# Reading the interface of a minibinder, edit by edit

An arginine stands out as the lone charged residue in a largely hydrophobic site on the target, a eukaryotic U2A'/phosphoprotein 32 family A C-terminal domain-containing protein.

Target sequence: MHLRGYKAPAIENFGSTHDQFDTVDLTDNEIRKLDGFPLLKRLKHIILTDNKIIRIAEDLTFQVPNLETLILSGNNFAELKDLDPLSLCKNLTFLTLAQCPVALKPNYRLYVVFRIPNVSLLMSVLVSYFFIK

Starting minibinder: MRVRVNIEPGLEDEISRAIAELLNADLDEARKNDPEFAKAYIARLKSMTDEQRKKKFGSEALVFNFIPDN

The predicted pose of the binder on its target:
């Protein structure tokens, strides 16, 4: 499902009929918080490239319980502790924060792997090959 | 205690080598800038099985060598 470039300020207007997509692409909007999904059991891959996100809902795992891939490249995350809600996402294996301020913090890669149980260091390597032009 | 990540002979590939080099560099930097974080991280790595570590870091080729301090 493609929702690119609408300048949306928030994730909203999803309903039960949207629980037929495994992927949503919200690239190039103006979202400030990763929050606002209803229960979407089929949703596995969320692309949020080039938004303005700084915060993640504490209950994100209840909104999207089967999340596997989260692309947060080019957002505004600055503090490592602001990633902590992702620790509850049991199926999250692919996470990128390339071009976020938080990616420049000391021990950023070790922190993410330590806090988020199923995310691997492979994502840092694959970001170099896939998301860097 | 320290850890050195190497590649199993015969399983070397470009991506696995990049993972090992990145992990070794990150652990070395953590030991300098936050020794207590690094100590806890290495203890967690040691408590894992080989299969768990390989899955965690995304390569079947990784070998973890845990080296005691003097």
């Amino acid at each position: 499902m493609h929702l690119r470039g609408y300048k949306a300020p928030a994730i909203e207007n999803f309903g039960s009929t949207h629980d037929q997509f495994d992927t949503v692409d919200l690239t190039d909007n103006e979202i400030r918080k990763l929050d606002g999904f209803p229960l979407l059991k089929r949703l596995k891959h969320i692309i949020l490239t080039d938004n303005k996100i700084i915060r993640i809902a504490e209950d994100l795992t209840f909104q999207v319980p089967n999340l596997e891939t989260l692309i947060l490249s080019g957002n505004n995350f600055a503090e490592l502790k602001d990633l902590d809600p992702l620790s509850l996402c049991k199926n999250l294996t692919f996470l990128t924060l390339a071009q976020c301020p938080v990616a420049l913090k000391p021990n950023y890669r070790l922190y993410v792997v330590f806090r988020i149980p199923n995310v691997s260091l492979l994502m840092s390597v694959l970001v170099s090959y896939f998301f860097i032009k | 205690m320290r850890v050195r990540v190497n590649i199993e002979p015969g399983l070397e590939d470009e991506i696995s080598r990049a993972i090992a080099e990145l992990l070794n560099a990150d652990l070395d930097e953590a030991r300098k800038n936050d020794p207590e974080f690094a100590k806890a991280y290495i203890a967690r790595l040691k408590s894992m099985t080989d299969e768990q570590r390989k899955k965690k870091f995304g390569s079947e080729a990784l070998v973890f060598n845990f080296i005691p301090d003097n």

All structures and outcomes here are computed predictions, untested by experiment. Residues cited with numbers up to 70 belong to the binder, and higher numbers to the target. Each variant is made from the template, meaning the best design so far.

## 1. E29I+D34N

Q: E29 in helix 1 and D34 in a loop only graze the target's N107. True or false: E29I+D34N is predicted to outperform the template in binding.

A: False, it is predicted to underperform badly, and the template stays. No reliable bound structure emerges. Both edits remove negative charge, but such faint contacts do not explain the loss.

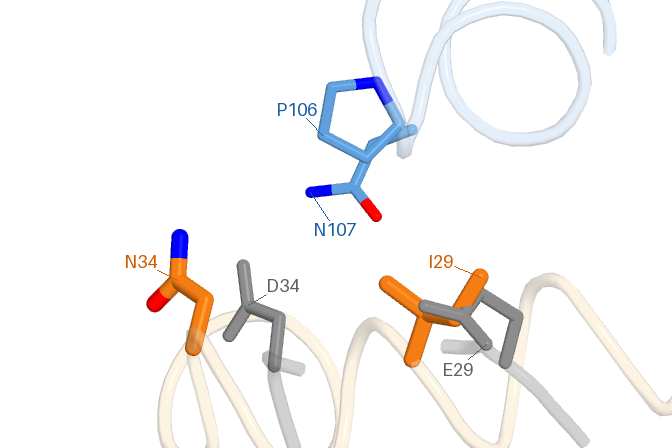
E29I+D34N near P106 and N107, with old side chains gray, new ones orange and target residues blue. Each close-up shows one of several predicted models, with close polar atoms joined by dashes; a bond that most other predictions lack is treated as absent in the text.

## 2. Y41F

Q: Y41 in helix 2 rests against the target's L110 and F114. How does Y41F alter the interaction?

A: The predicted interaction is enhanced, and Y41F enters the template. F41 keeps both partners and adds V113, while F37 gains F114 and F57 leaves V113. Shedding the polar hydroxyl probably lets the ring settle into this hydrophobic patch.

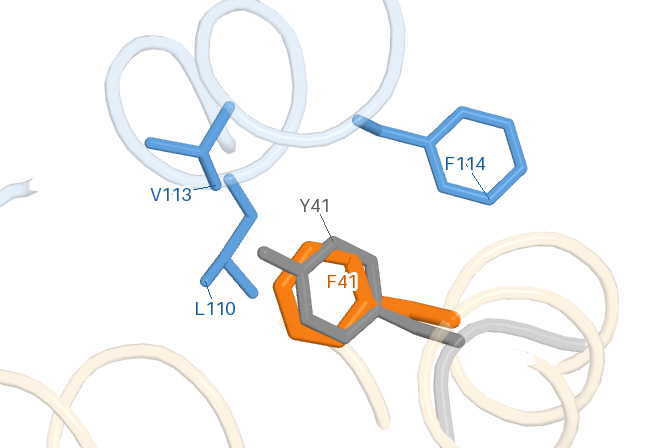
Y41F with target residues L110, V113 and F114.

## 3. K56Y+G58V

Q: K56 in helix 3 lies against V113 and hydrogen-bonds to the target backbone at V113, I116, P117, V119 and, through its own backbone, L121. Loop residue G58 brushes L122. Does K56Y+G58V cost any binding?

A: Yes, predicted binding falls, and the template stands. Y56 touches P117 and V58 meets L122, but of those hydrogen bonds only the one to V113 survives. Tyrosine probably cannot replace lysine's ammonium group among the backbone carbonyls, although G58V may contribute.

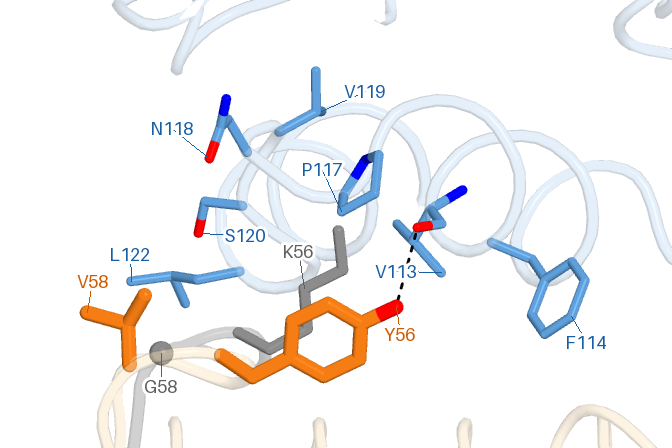
K56Y+G58V with target residues including V113, P117, V119 and L122.

## 4. I19A+D26E

Q: In helix 1, I19 contacts L122, while D26 touches L110 and forms a salt bridge with the target's arginine, R109. What is the impact of I19A+D26E on binding strength?

A: Predicted strength decreases, so neither edit is kept. E26 retains the salt bridge, but A19 scarcely reaches L122. Lost hydrophobic contact could be responsible, as could a poorer fit of the longer acid.

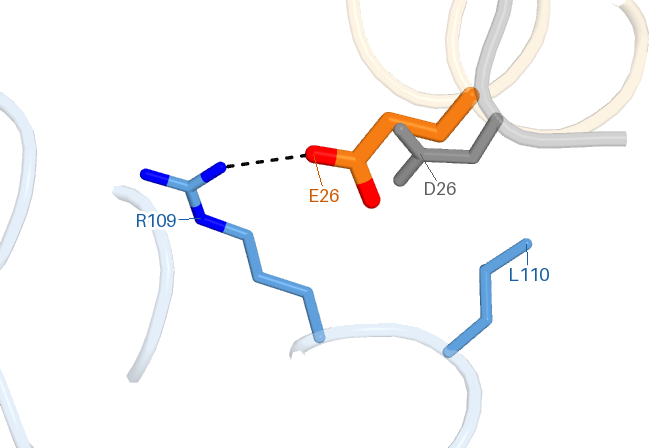
D26E beside target residues R109 and L110.

## 5. L22I+F57L

Q: L22 in helix 1 leans on R109, and F57 in helix 3 on L121. How does binding shift, if at all, with L22I+F57L?

A: It is predicted to shift upward, and both edits join the template. I22 now meets L121 and V125, natural partners for a hydrophobic side chain. L57 keeps L121 and adds a backbone-to-backbone hydrogen bond with L122. Either change could supply the gain.

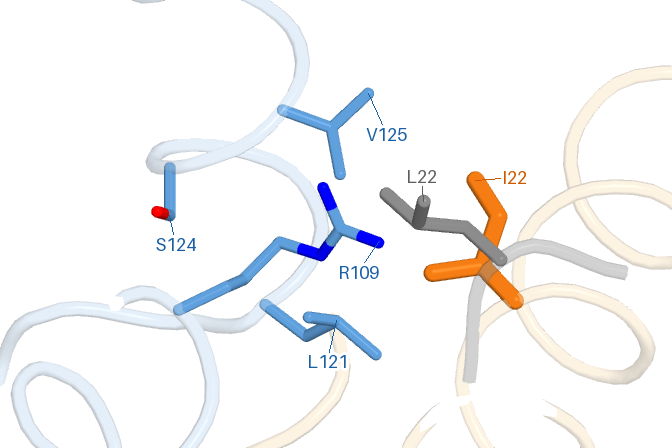
L22I among target residues R109, L121, S124 and V125.

## 6. I22E+R44Q

Q: I22 contacts L121 and V125, while R44 in helix 2 lies against F114 and hydrogen-bonds to its backbone. How does I22E+R44Q stack up against the template?

A: Behind it on predicted binding, so the template stays. Q44 preserves the F114 contacts. E22 keeps V125 and gains a salt bridge to R109, but loses L121. A charge may be a poor trade for hydrophobic contact here, though the edits are not separated.

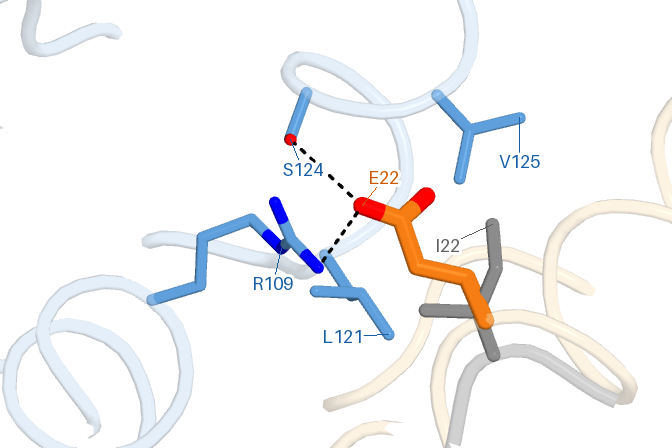
I22E with target residues R109, L121, S124 and V125.

## 7. L27R+K56L

Q: L27 in helix 1 touches L110, and K56 hydrogen-bonds to the target backbone between V113 and L121. True or false: L27R+K56L is expected to bind better than the template.

A: False, it is expected to bind far worse and is dropped. The binder cannot be placed reliably, so new contacts are unknown. Plausibly, arginine suits a leucine neighbour poorly, while leucine at 56 offers no side-chain hydrogen bonds.

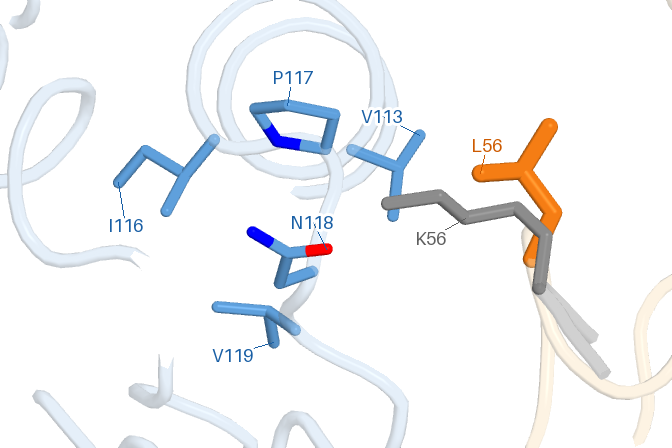
K56L with target residues V113, I116, P117, N118 and V119.

## 8. L57W+G58N

Q: L57 contacts L121 and shares a backbone hydrogen bond with L122, while G58 skims S120 and L122. State how L57W+G58N alters the interaction.

A: The modelled interaction is diminished, and the template is unchanged. W57 meets V113 instead, N58 finds no lasting partner, and K56 loses its backbone bond to L121. Extra bulk at either position may push the two backbones apart.

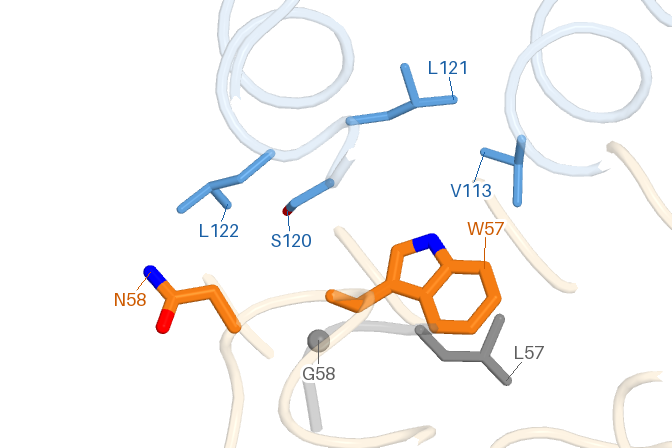
L57W+G58N near target residues V113, S120, L121 and L122.

## 9. D26E+F41M

Q: D26 pairs with R109 and touches L110, while F41 sits against L110, V113 and F114. Does D26E+F41M cost anything in binding?

A: Yes, a large loss is predicted, and both edits are discarded. E26 keeps the salt bridge, but M41 retains only F114, which also exchanges F37 and A40 for L45 and M48 as binder partners. Losing the ring probably unsettles this cluster, though D26E may share the blame.

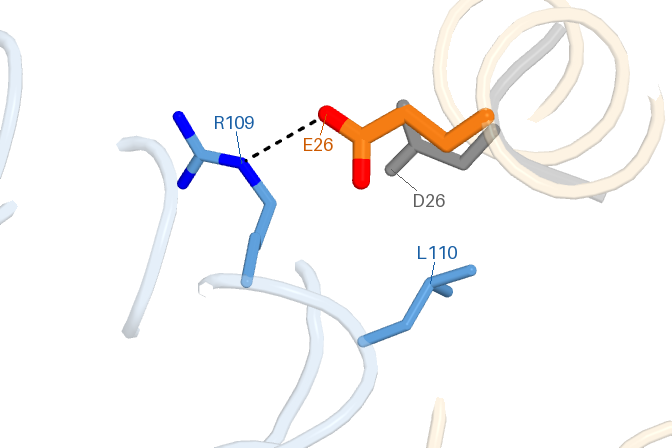
D26E with target residues R109 and L110.

## 10. A30E

Q: A30 in helix 1 makes only glancing contact with N107 and L110. Identify the impact of A30E on binding strength.

A: Computed strength decreases sharply, so alanine stays. No dependable bound arrangement is found. One possibility is that this spot beside L110 cannot accommodate a larger, charged side chain.

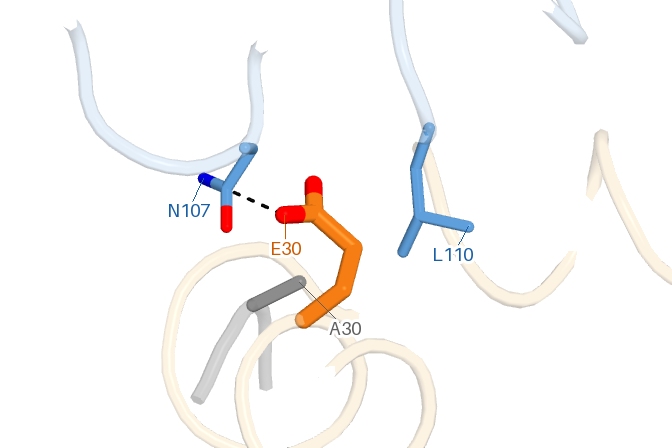
A30E near target residues N107 and L110.

## 11. I22E+F41Y

Q: I22 rests on L121 and V125, and F41 on L110, V113 and F114. Can you tell how binding shifts, if at all, with I22E+F41Y?

A: Predicted binding shifts far downward, and the template holds. E22 again bridges to R109 while losing L121, and Y41 gives up V113. Both edits likely hurt by bringing polar groups onto hydrophobic surface, and variant 2 already favors phenylalanine over tyrosine.

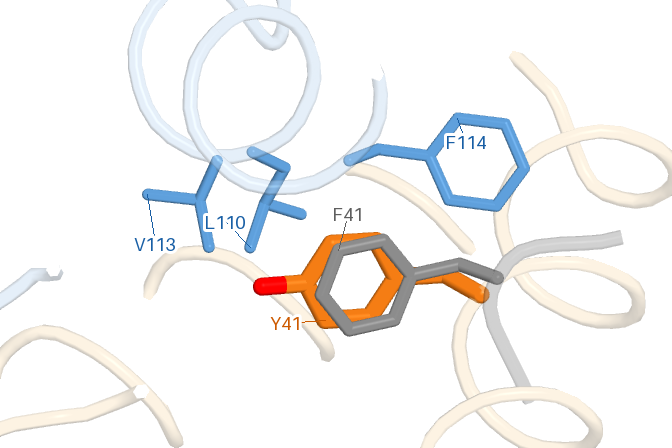
F41Y against target residues L110, V113 and F114.

## 12. I19L

Q: I19 in helix 1 contacts L122. How does I19L compare with the template on binding?

A: Roughly level in the prediction, and I19 is retained. L19 reaches L121 and V125 as well as L122, yet the wider contact brings no clear gain. These equally sized hydrophobic side chains seem to do the same job.

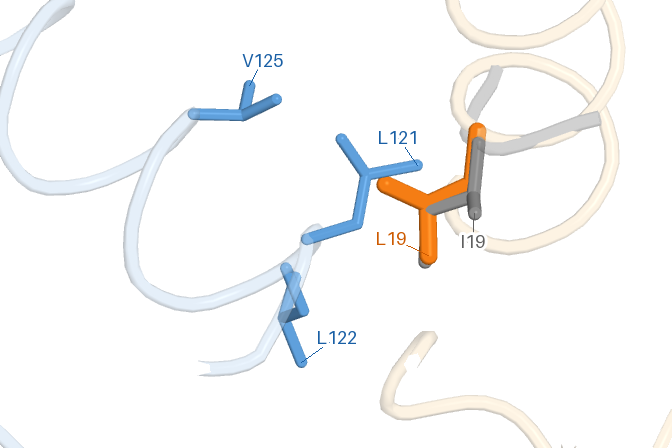
I19L among target residues L121, L122 and V125.

## 13. K55F

Q: K55 in helix 3 lightly brushes N118 and S120. True or false: K55F is predicted to outperform the template.

A: False, it is predicted to underperform by a wide margin and is dropped. F55 meets S120, L122 and M123, but the binder shifts on the target. L27 loses L110, F37 loses N107, and K56 loses its hydrogen bond to V113. The ring apparently gains its contacts at the expense of more useful ones.

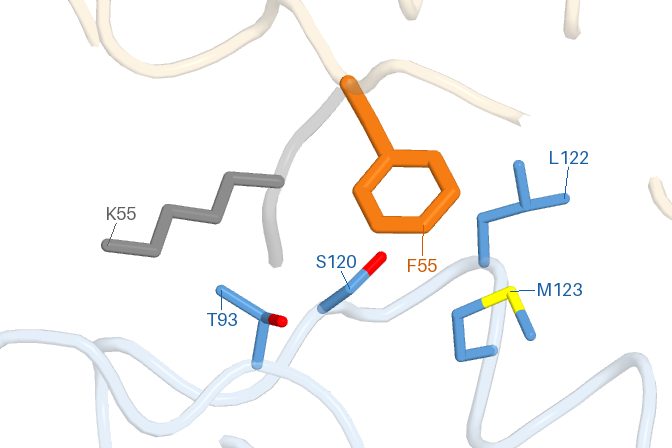
K55F near target residues T93, S120, L122 and M123, with the old binder overlaid on the new pose.

## 14. D26Q

Q: D26 in helix 1 forms the salt bridge to R109 and touches L110. How does D26Q alter the interaction?

A: The predicted interaction is greatly diminished, so aspartate stays. Q26 still touches both target residues, but its neutral amide cannot form a salt bridge. This single edit suggests that the charge pairing matters a great deal.

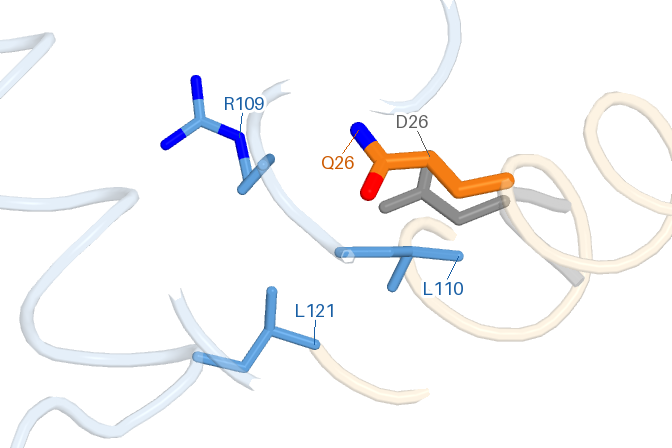
D26Q with target residues R109, L110 and L121.

## 15. I15E+L57F

Q: I15 in helix 1 just reaches L122, while L57 contacts L121 and bonds to the L122 backbone. Does I15E+L57F cost any binding?

A: Yes, modelled binding weakens, and neither edit is kept. E15 meets L126, and F57 keeps L121 but lacks the backbone bond. As with tryptophan, an aromatic ring at 57 may hinder backbone pairing, although the new charge at 15 could also matter.

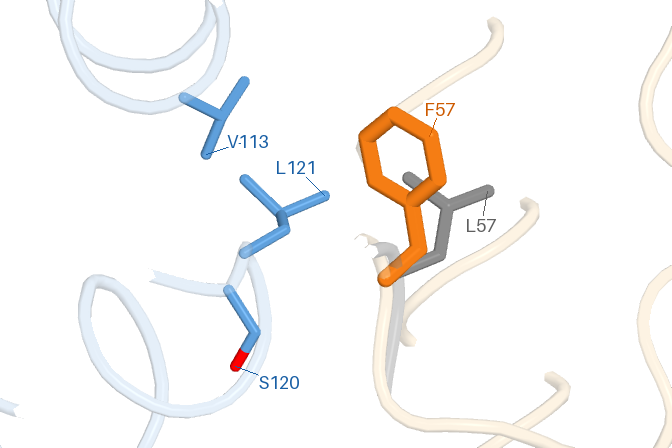
L57F beside target residues V113, S120 and L121.

## 16. D26W

Q: D26 lies against L110 while pairing with R109. Identify the impact of D26W on binding strength.

A: Predicted strength decreases steeply, and the template remains. W26 spreads over R109, L110, S124 and V125, but the salt bridge is gone. Together with D26Q, this suggests that added surface does not replace the charge.

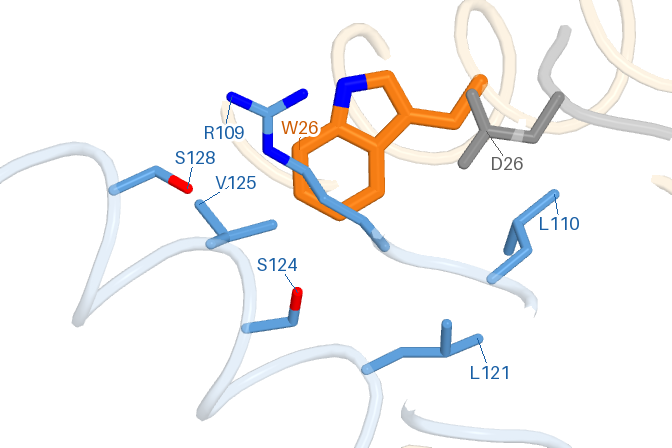
D26W among target residues including R109, L110, S124 and V125.

## 17. L23M+R44Q

Q: L23 in helix 1 touches L121, and R44 rests on F114 while hydrogen-bonding to its backbone. How does binding shift, if at all, with L23M+R44Q?

A: Computed binding shifts upward, and both edits enter the template. M23 spans L121 and L122, and Q44 preserves the F114 contacts. I22 gains Y129, though K56 loses its bond to V119 and L57 leaves L121. Flexible methionine may fit the leucines better, but neither edit is tested alone.

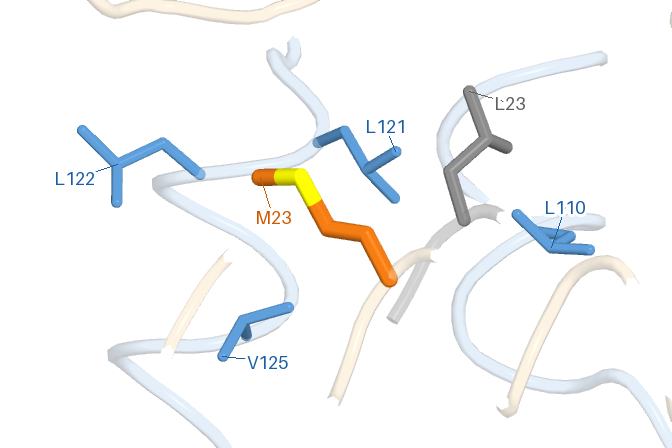
L23M with target residues L110, L121, L122 and V125.

## 18. Q44I+G58Y

Q: Q44 touches F114 and hydrogen-bonds to its backbone, while G58 grazes S120 and L122. How does Q44I+G58Y stack up against the template?

A: Far behind it on predicted binding, so the template stays. With no trustworthy bound structure, reasons are tentative: isoleucine's side chain cannot hydrogen-bond, and tyrosine may crowd a loop suited to glycine.

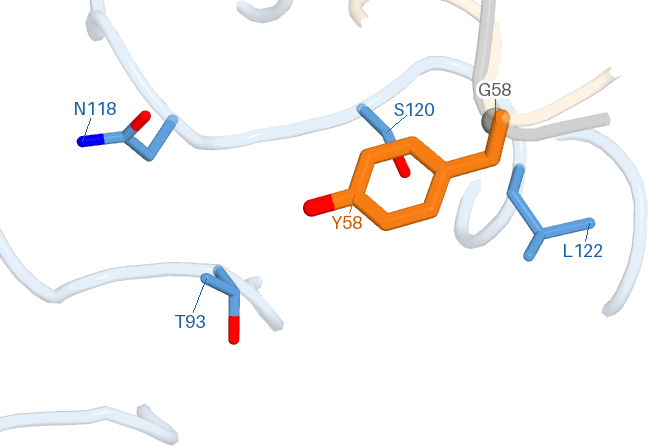
G58Y near target residues T93, N118, S120 and L122.

## The best design and what the target wants

Variant 17 is the best overall. It carries L22I+L23M+Y41F+R44Q+F57L and is predicted to bind far better than the start, with a confidently modelled interface.

Final sequence: MRVRVNIEPGLEDEISRAIAEIMNADLDEARKNDPEFAKAFIAQLKSMTDEQRKKKLGSEALVFNFIPDN

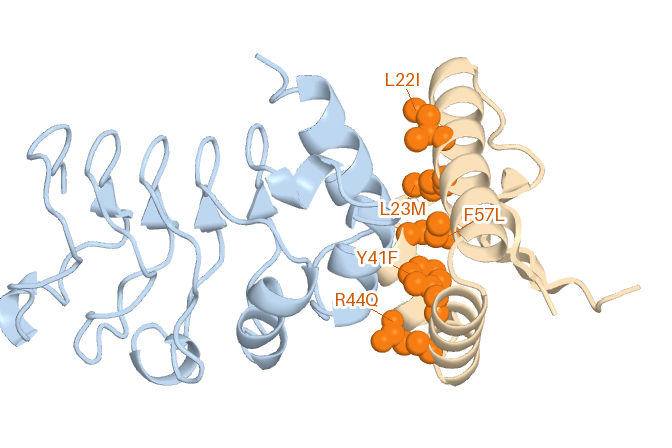
The final complex, with the target pale blue, the binder pale orange and side chains that differ from the start as orange spheres.

The predictions favor aspartate at binder position 26, paired with the target's R109, amid hydrophobic contacts. Phenylalanines at 37 and 41 cover the target's L110 and F114, with F41 also reaching V113. Isoleucine or leucine at 19, isoleucine at 22 and methionine at 23 suit the patch around L121, L122 and V125.

They also favor hydrogen bonds to the target backbone, from lysine at 56, glutamine or arginine at 44, and the backbone of leucine at 57, although this evidence comes from paired edits.

Single edits argue against a neutral residue at 26, glutamate at 30, tyrosine at 41 and phenylalanine at 55. Paired edits add caution about glutamate at 22, aromatic rings at 57 and replacing glycine at 58. Throughout, the predictions favor preserving the salt bridge and the existing fit over simply adding contact.